# Design review: a minibinder for a GG-type lectin domain

The target is the GG-type lectin domain of human cell migration-inducing and hyaluronan-binding protein.

Target sequence: GGYFFERSWGHRGVIVHVIDPKSGTVIHSDRFDTYRSKKESERLVQYLNAVPDGRILSVAVNDEGSRNLDDMARKAMTKLGSKHFLHLGFRHPWSFLTVKGNPSSSVEDHIEYHGHRGSAAARVFKLFQTEHGEYFNVSLSS

Starting minibinder sequence: RIRYVKLTAPNGTEAAFSVPDDADSSSSGDIPATLMYSDDGRAREIPGRFPSRAAAAAEFRRELARRFR

Predicted structure:
């Protein structure tokens, strides 16, 4: 079993799913339109800070997430283990999986747009294990 | 109904492959399986078809060994 999140899931911006590592179920989801408003960047930071340690975070950009992405949000993702969110640019695909409080667990893909190569997807996956030993997969495509 | 099987490369890099959940019971001898691994954090996929789940696992382990010594 597992979850596959792709750009067709939703709406413009930064999309976050919070997943229970024990059961593999999605606990919360939200979308932050960081293209439209810096208040959405502030809301994203508050949301990420409120996630308890140990939860799995699935984070991806759909369409655009950089235009009003402020420095605090960029730094919050860096603290979670992101190496590339600090440099998220206009319409860059970006996908990221981490465990809150364990930044070394992260996987990340970031595509810097360098011309007319067509749409490339930022793709990551990671296997997690439930408390009963069964594997589930979390995959992202942005 | 997809099942994931964990693989570990010789250097410790984690990977997985996916198969249909009924691959061993179908006895078709033609089972789709996809290796998934991370390369510098980015997901990569190698699809294939195999006579069994065991054959897929063996080939995917060899592939990981070639890539991640």
């Amino acid at each position: 079993g597992g979850y596959f999140f792709e750009r067709s899931w939703g709406h413009r911006g930064v999309i976050v799913h919070v997943i229970d590592p024990k059961s593999g179920t999605v606990i919360h989801s939200d979308r932050f339109d960081t293209y439209r408003s810096k208040k959405e960047s502030e809301r994203l930071v508050q949301y990420l800070n409120a996630v308890p340690d140990g939860r799995i975070l699935s984070v991806a950009v759909n369409d655009e997430g950089s235009r009003n992405l402020d420095d605090m949000a960029r730094k919050a993702m860096t603290k979670l283990g992101s190496k590339h969110f600090l440099h998220l640019g206009f319409r860059h695909p970006w996908s990221f999986l981490t465990v809150k409080g364990n930044p070394s667990s992260s996987v990340e893909d970031h595509i810097e747009y360098h011309g007319h190569r067509g749409s490339a997807a930022a793709r990551v996956f990671k296997l997690f294990q439930t408390e009963h030993g069964e594997y589930f997969n979390v995959s992202l495509s942005s | 109904r997809i099942r994931y099987v964990k693989l570990t490369a010789p250097n410790g890099t984690e990977a997985a492959f996916s198969v249909p959940d009924d691959a061993d019971s179908s006895s078709s001898g033609d089972i789709p399986a996809t290796l998934m691994y991370s390369d510098d954090g980015r997901a990569r996929e190698i699809p294939g078809r195999f006579p069994s789940r065991a054959a897929a696992a063996a080939e995917f382990r060899r592939e990981l060994a070639r890539r991640f010594r």

All structures and binding outcomes here are computational estimates, and none has been measured.

## 1. Ala43 to Glu

Ala43, on the binder's fourth strand, makes a backbone-to-backbone hydrogen bond with target Arg123 and rests against target Arg123, Val124 and Phe125. With glutamate here, predicted binding is far weaker, and the starting sequence remains the working design. The model finds no reliable placement for the mutant. A long, charged side chain probably fits poorly where the two backbones come so close.

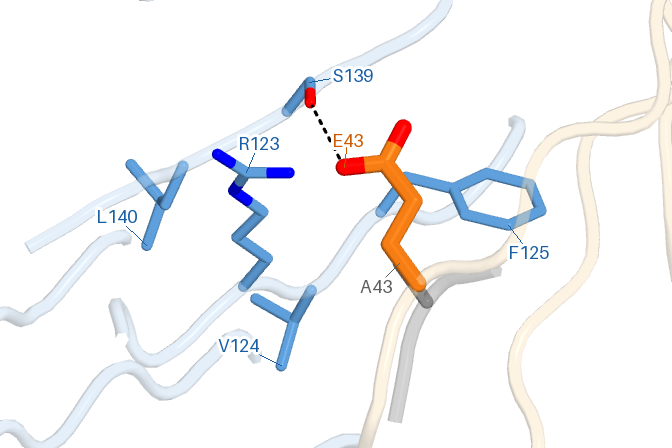
Binder Ala43 to Glu, with the old side chain in gray, the new one in orange, and target residues including Arg123, Val124 and Phe125 in blue. These views use one predicted model apiece and draw its polar contacts as dashes; only those that persist from model to model count as bonds in the text.

## 2. Ala16 to Val

Ala16, on the binder's second strand, lies against target Leu127. The valine mutant underperforms by a wide margin in silico and is set aside. Its bound arrangement is too uncertain to read contacts from. Although valine is hydrophobic like its target neighbor, its two extra methyl groups may need more room than this spot offers.

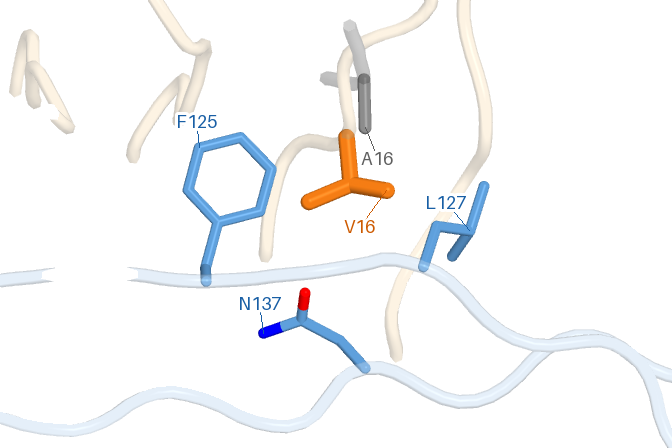
Binder Ala16 to Val, shown with target Phe125, Leu127 and Asn137.

## 3. Lys6 to Pro

Lys6, on the binder's first strand, touches target Leu127 and Tyr135. Proline makes predicted binding stronger, and the replacement enters the working design. Pro6 touches the same two residues, so new partners do not explain the gain. A compact, nonpolar ring may suit the leucine and the aromatic surface better than a flexible, charged chain does.

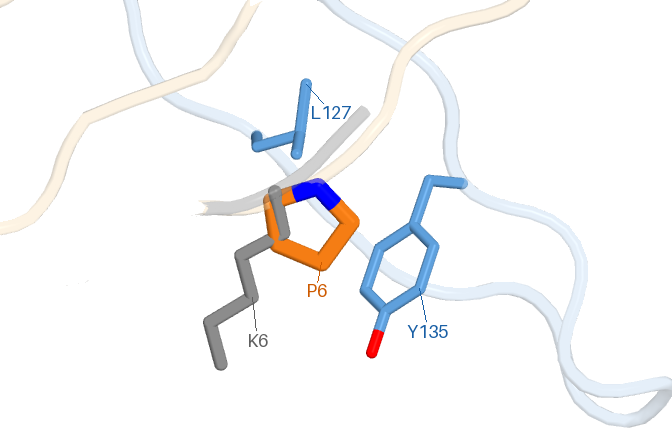
Binder Lys6 to Pro, beside target Leu127 and Tyr135.

## 4. Ala43 to Ile

Isoleucine replaces binder Ala43, which bonds to the backbone of target Arg123 and contacts the strand from there to Phe125. By the model, this mutant is far less likely to bind than the working design, so alanine stays. No dependable complex emerges. Since isoleucine is uncharged, the result suggests that bulk alone can disturb the pairing of the strands.

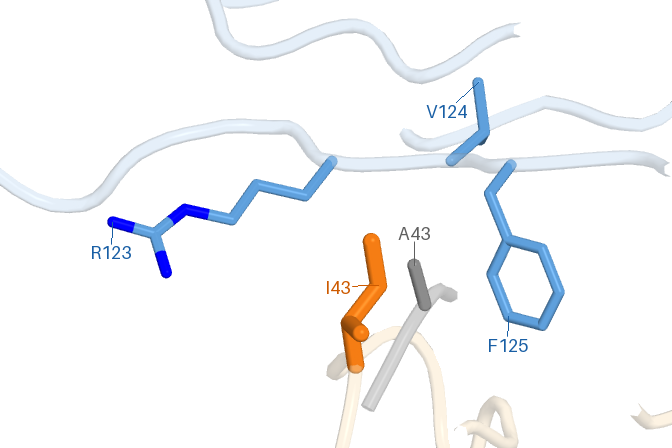
Binder Ala43 to Ile, with target Arg123, Val124 and Phe125.

## 5. Ala43 to Ser

Serine adds a hydroxyl to binder Ala43, at its contact with target Arg123, Val124 and Phe125. Predicted binding is weaker, and the replacement is dropped.

Ser43 still touches target Val124 and Phe125, but it hydrogen-bonds to the backbone of Phe125 instead of Arg123, and the binder shifts. Binder Tyr4 trades target Gly1 and Asn137 for Tyr135, and binder Ile2 loses its backbone bond to Gly1. Binder Met36 reaches target Leu127, while binder Asp40 gains a salt bridge to target Lys83. The hydroxyl may encourage a different seating whose gains do not cover its losses.

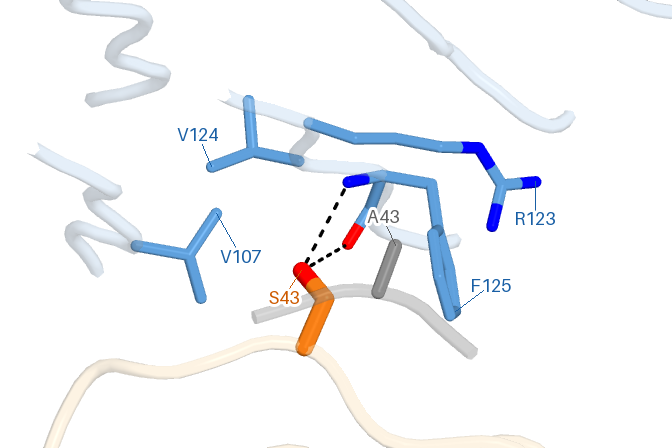
Binder Ala43 to Ser, with target Val107, Arg123, Val124 and Phe125.

## 6. Ala57 to Glu

Ala57 sits in the binder's helix and has no persistent contact with the target. The glutamate mutant slightly outperforms in silico, so Glu57 joins Pro6 in the working design. It makes no lasting contact either, which leaves the small gain unexplained by the interface. An effect on the helix or on surface charge is possible.

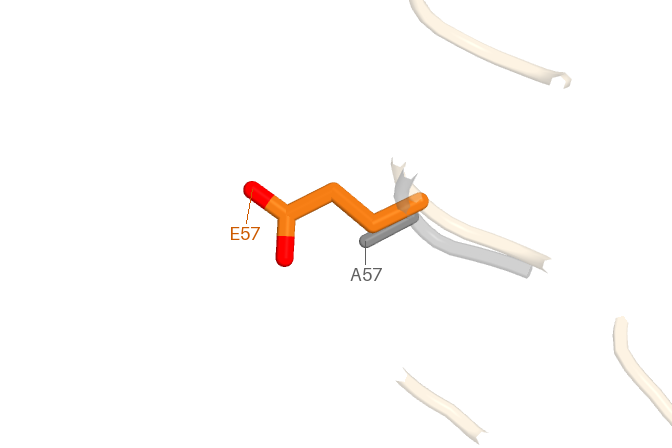
Binder Ala57 to Glu, with no target residue near enough to draw.

## 7. Ala43 to Ile

Isoleucine again replaces binder Ala43, the backbone partner of target Arg123, now with Glu57 present. Predicted binding is much weaker, and the working design is unchanged.

This time contacts can be read. Ile43 lies against target Arg123, Val124 and Phe125, but the backbone hydrogen bond is gone. Neighboring binder Arg42 loses its packing and salt bridge with target Asp109 and bonds to the backbone of target Ala121. The larger side chain plausibly holds the strands apart and displaces its neighbor.

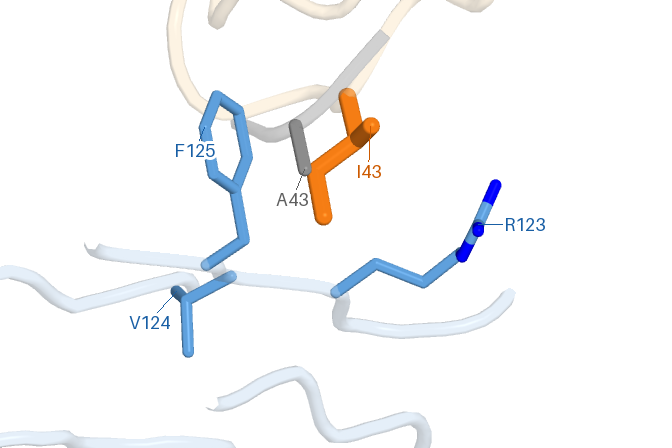
Binder Ala43 to Ile, next to target Arg123, Val124 and Phe125.

## 8. Tyr4 to Phe

Tyr4, on the binder's first strand, rests on target Leu127 and Asn137, and phenylalanine removes only its hydroxyl. The mutant is less likely to bind, by the model, and is not kept. Phe4 retains both contacts and also touches target Gly1 and Gly2. Farther away, binder Arg42 stops packing against target Asp109 and bonds to the backbone of target Ala121. The hydroxyl may help orient the ring in partly polar surroundings, though no specific hydrogen bond is seen for it.

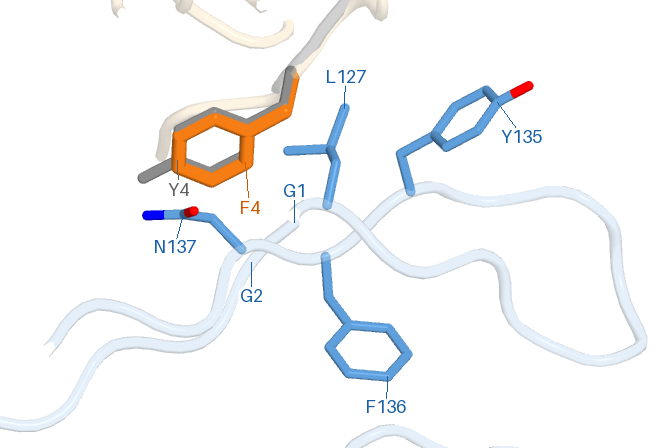
Binder Tyr4 to Phe, among target residues including Gly1, Gly2, Leu127 and Asn137.

## 9. Tyr4 to Ile

A branched aliphatic chain replaces the ring of binder Tyr4 against target Leu127 and Asn137. In silico, the mutant underperforms heavily, and tyrosine stays.

Ile4 touches target Tyr135 and Asn137 but not Leu127, which binder Pro6 also leaves. Binder Glu14 gives up a salt bridge with target Lys126 to lie against Leu127 and bond to its backbone. A broad aromatic ring seems important for keeping the binder's first strand over that leucine.

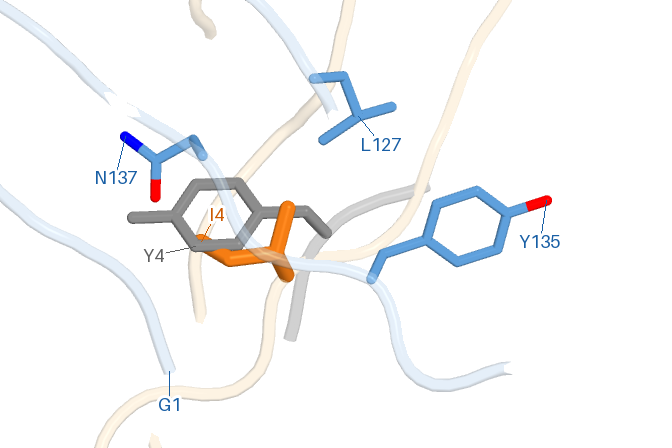
Binder Tyr4 to Ile, with target Gly1, Leu127, Tyr135 and Asn137.

## 10. Pro6 to Arg

Binder Pro6, in contact with target Leu127 and Tyr135, becomes arginine. This weakens predicted binding, so the working design keeps proline. Arg6 holds on to Tyr135 alone, and binder Arg42 no longer packs against target Asp109. Both lysine and arginine trail proline, which suggests that this patch prefers a compact, nonpolar residue to a long, positive one.

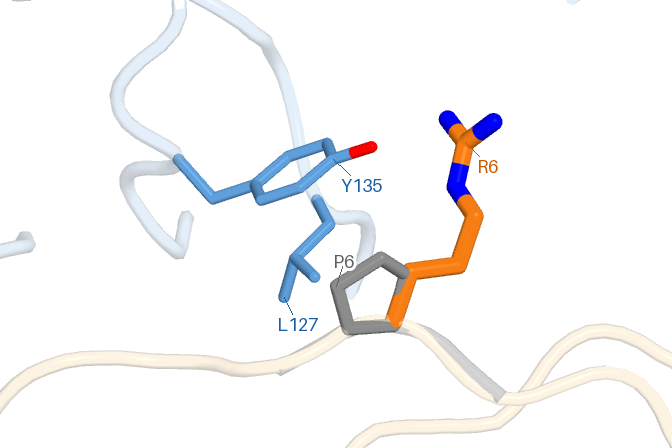
Binder Pro6 to Arg, beside target Leu127 and Tyr135.

## 11. Ala43 to Glu

With Pro6 and Glu57 in place, glutamate again replaces binder Ala43 against target Arg123, Val124 and Phe125. The model makes this mutant far less likely to bind, and it is discarded. As in the starting background, the binder has no well-defined position on the target. The likely cause is again size and charge at a tight junction between strands.

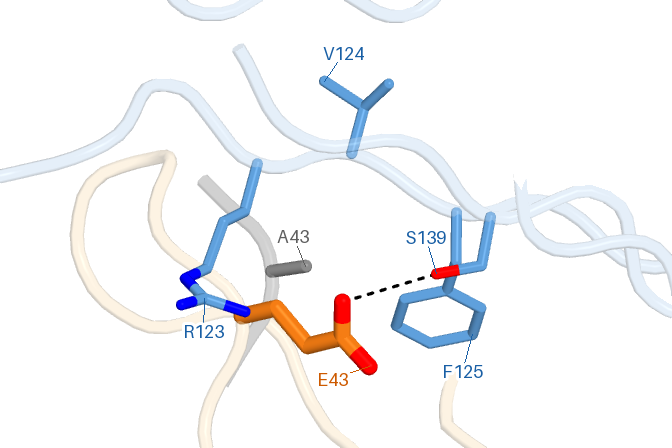
Binder Ala43 to Glu, with target Arg123, Val124, Phe125 and Ser139.

## 12. Ala43 to Val

Valine, one carbon smaller than isoleucine, takes the place of binder Ala43 where it pairs with target Arg123. The mutant underperforms in silico, and alanine is retained.

Val43 touches target Arg123, Val124 and Phe125 without the backbone hydrogen bond. The salt bridge from binder Glu14 to target Lys126 is lost, as is the packing of binder Arg42 against target Asp109. The setback is milder than with isoleucine, consistent with crowding that grows with side-chain size.

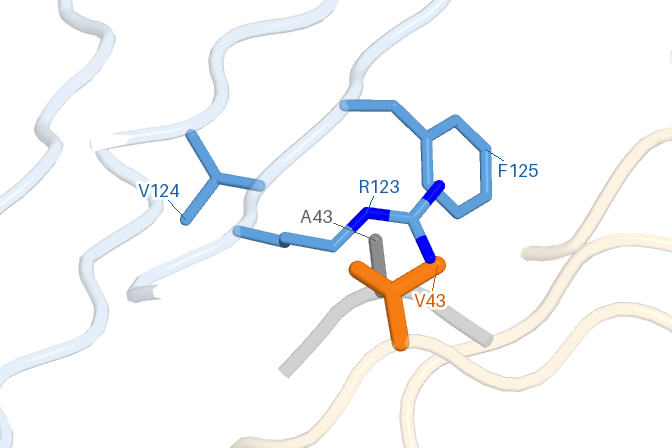
Binder Ala43 to Val, alongside target Arg123, Val124 and Phe125.

## 13. Tyr4 to Gln

Glutamine puts a flexible amide where binder Tyr4 meets target Leu127 and Asn137. Predicted binding is far weaker, and the working design stands. The model cannot place this mutant with any certainty. Taken with phenylalanine and isoleucine, it suggests that the aromatic ring matters most and that a polar group cannot substitute for it.

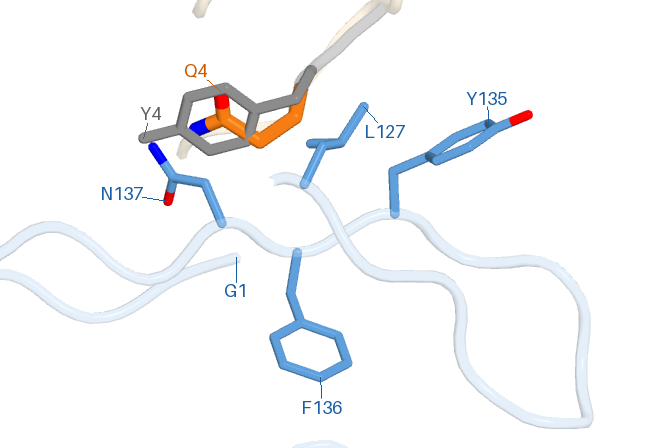
Binder Tyr4 to Gln, with target residues including Leu127, Tyr135 and Asn137.

## 14. Ala15 to His

Ala15, on the binder's second strand, only grazes target Phe125. The histidine mutant outperforms the working design in silico, and His15 is carried forward with Pro6 and Glu57. Its contact with Phe125 remains marginal, so the contacts do not account for the improvement. Histidine might support the strand's conformation better than alanine, but that is conjecture.

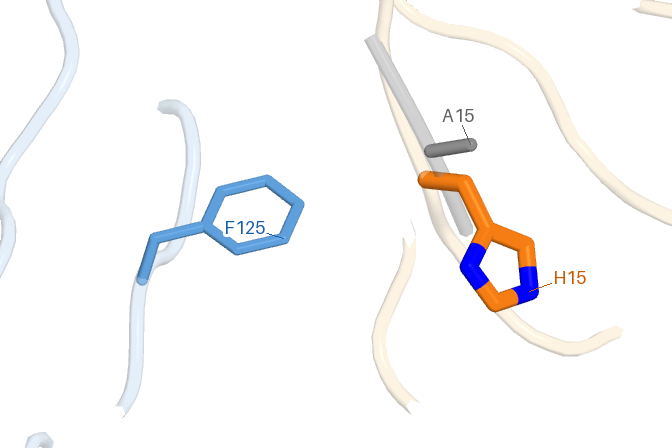
Binder Ala15 to His, near target Phe125.

## 15. Thr8 to Asp

Thr8 lies on the binder's first strand, with no consistent target contact. Aspartate leaves the binder much less likely to bind, by the model, so threonine stays.

Asp8 has no regular target partner either, but contacts change along its strand. Binder Ile2 gains a backbone bond with target Gly2, binder Tyr4 picks up target Gly2 and Phe136, and binder Pro6 loses target Leu127. Threonine generally favors strands and aspartate does not, so the replacement may distort the strand that presents Tyr4 and Pro6.

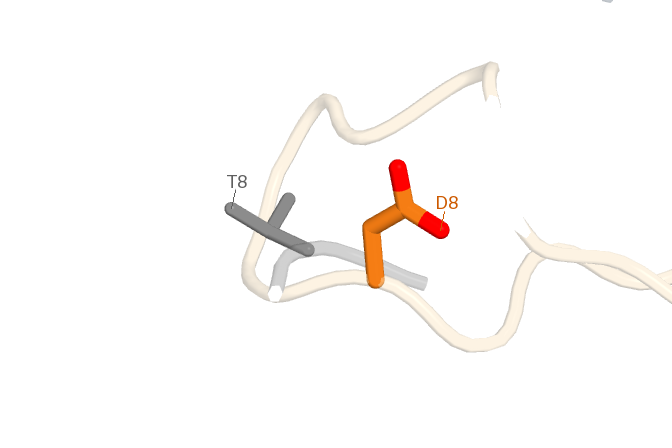
Binder Thr8 to Asp, with no target residue within drawing range.

## 16. Ala58 to Arg

Ala58, in the binder's helix, makes no sustained contact with the target. Predicted binding is essentially unchanged with arginine, and the working design keeps alanine. Arg58 likewise finds no stable partner on the target, which probably explains why a large, charged side chain makes so little difference here.

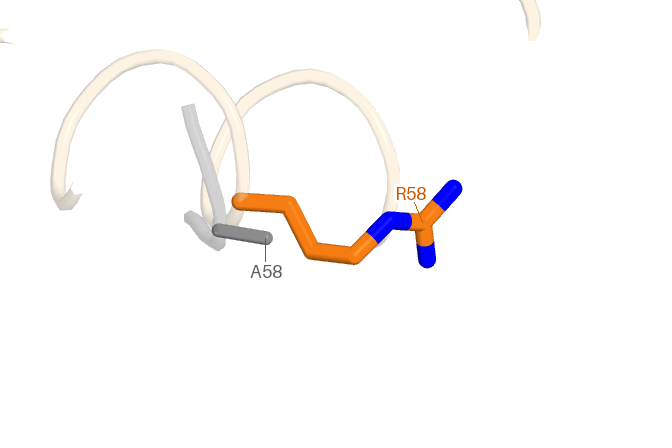
Binder Ala58 to Arg, with no target residue close enough to appear.

## 17. Met36 to Leu

Met36, on the binder's third strand, leans on target Phe125. The leucine mutant underperforms in silico and is not adopted. Leu36 still touches Phe125, so the loss is not explained by a missing partner. Methionine's flexible, unbranched chain and polarizable sulfur may fit the aromatic ring more closely.

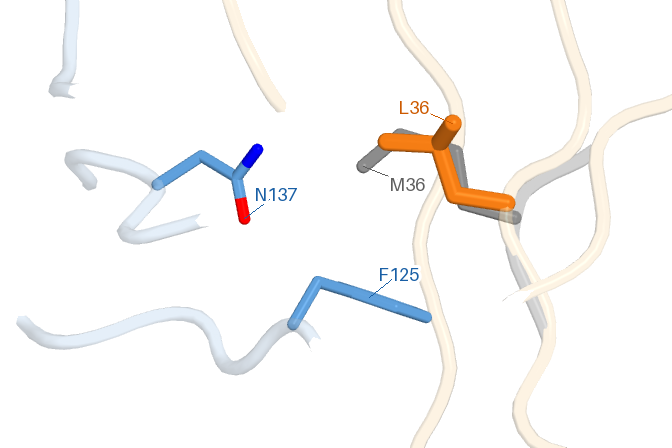
Binder Met36 to Leu, with target Phe125 and Asn137.

## The resulting design

The best design overall is mutant 14, which combines Lys6 to Pro, Ala57 to Glu and Ala15 to His. Its predicted binding is far stronger than that of the starting design, although confidence in the modelled interface is moderate.

Final sequence: RIRYVPLTAPNGTEHAFSVPDDADSSSSGDIPATLMYSDDGRAREIPGRFPSRAAAEAEFRRELARRFR

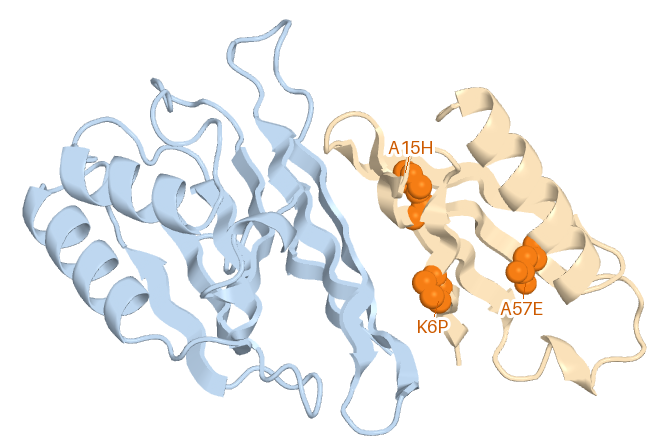
The whole final complex, with the target in pale blue, the binder in pale orange, and the side chains that differ from the start as orange spheres.

## What this target wants from a binder

The predictions favor a binder that bonds to the backbone of target Arg123 and covers the nearby nonpolar side chains of Phe125 and Leu127. Alanine is preferred at binder position 43, where serine and valine weaken predicted binding and isoleucine and glutamate weaken it greatly. Beside it, binder Arg42 forms a salt bridge with target Asp109 and packs against it, a contact that several underperforming mutants loosen.

Around target Leu127, the model favors tyrosine's ring and hydroxyl at binder position 4, compact proline over lysine or arginine at position 6, and small alanine over valine at position 16. Against target Phe125, it prefers methionine to leucine at binder position 36.

Binder positions with little or no target contact also count: the predictions favor His15, slightly favor Glu57, and strongly prefer Thr8 to aspartate. The main things they advise against in the binder are added bulk at positions 16 and 43, loss of the aromatic ring at position 4, and aspartate at position 8.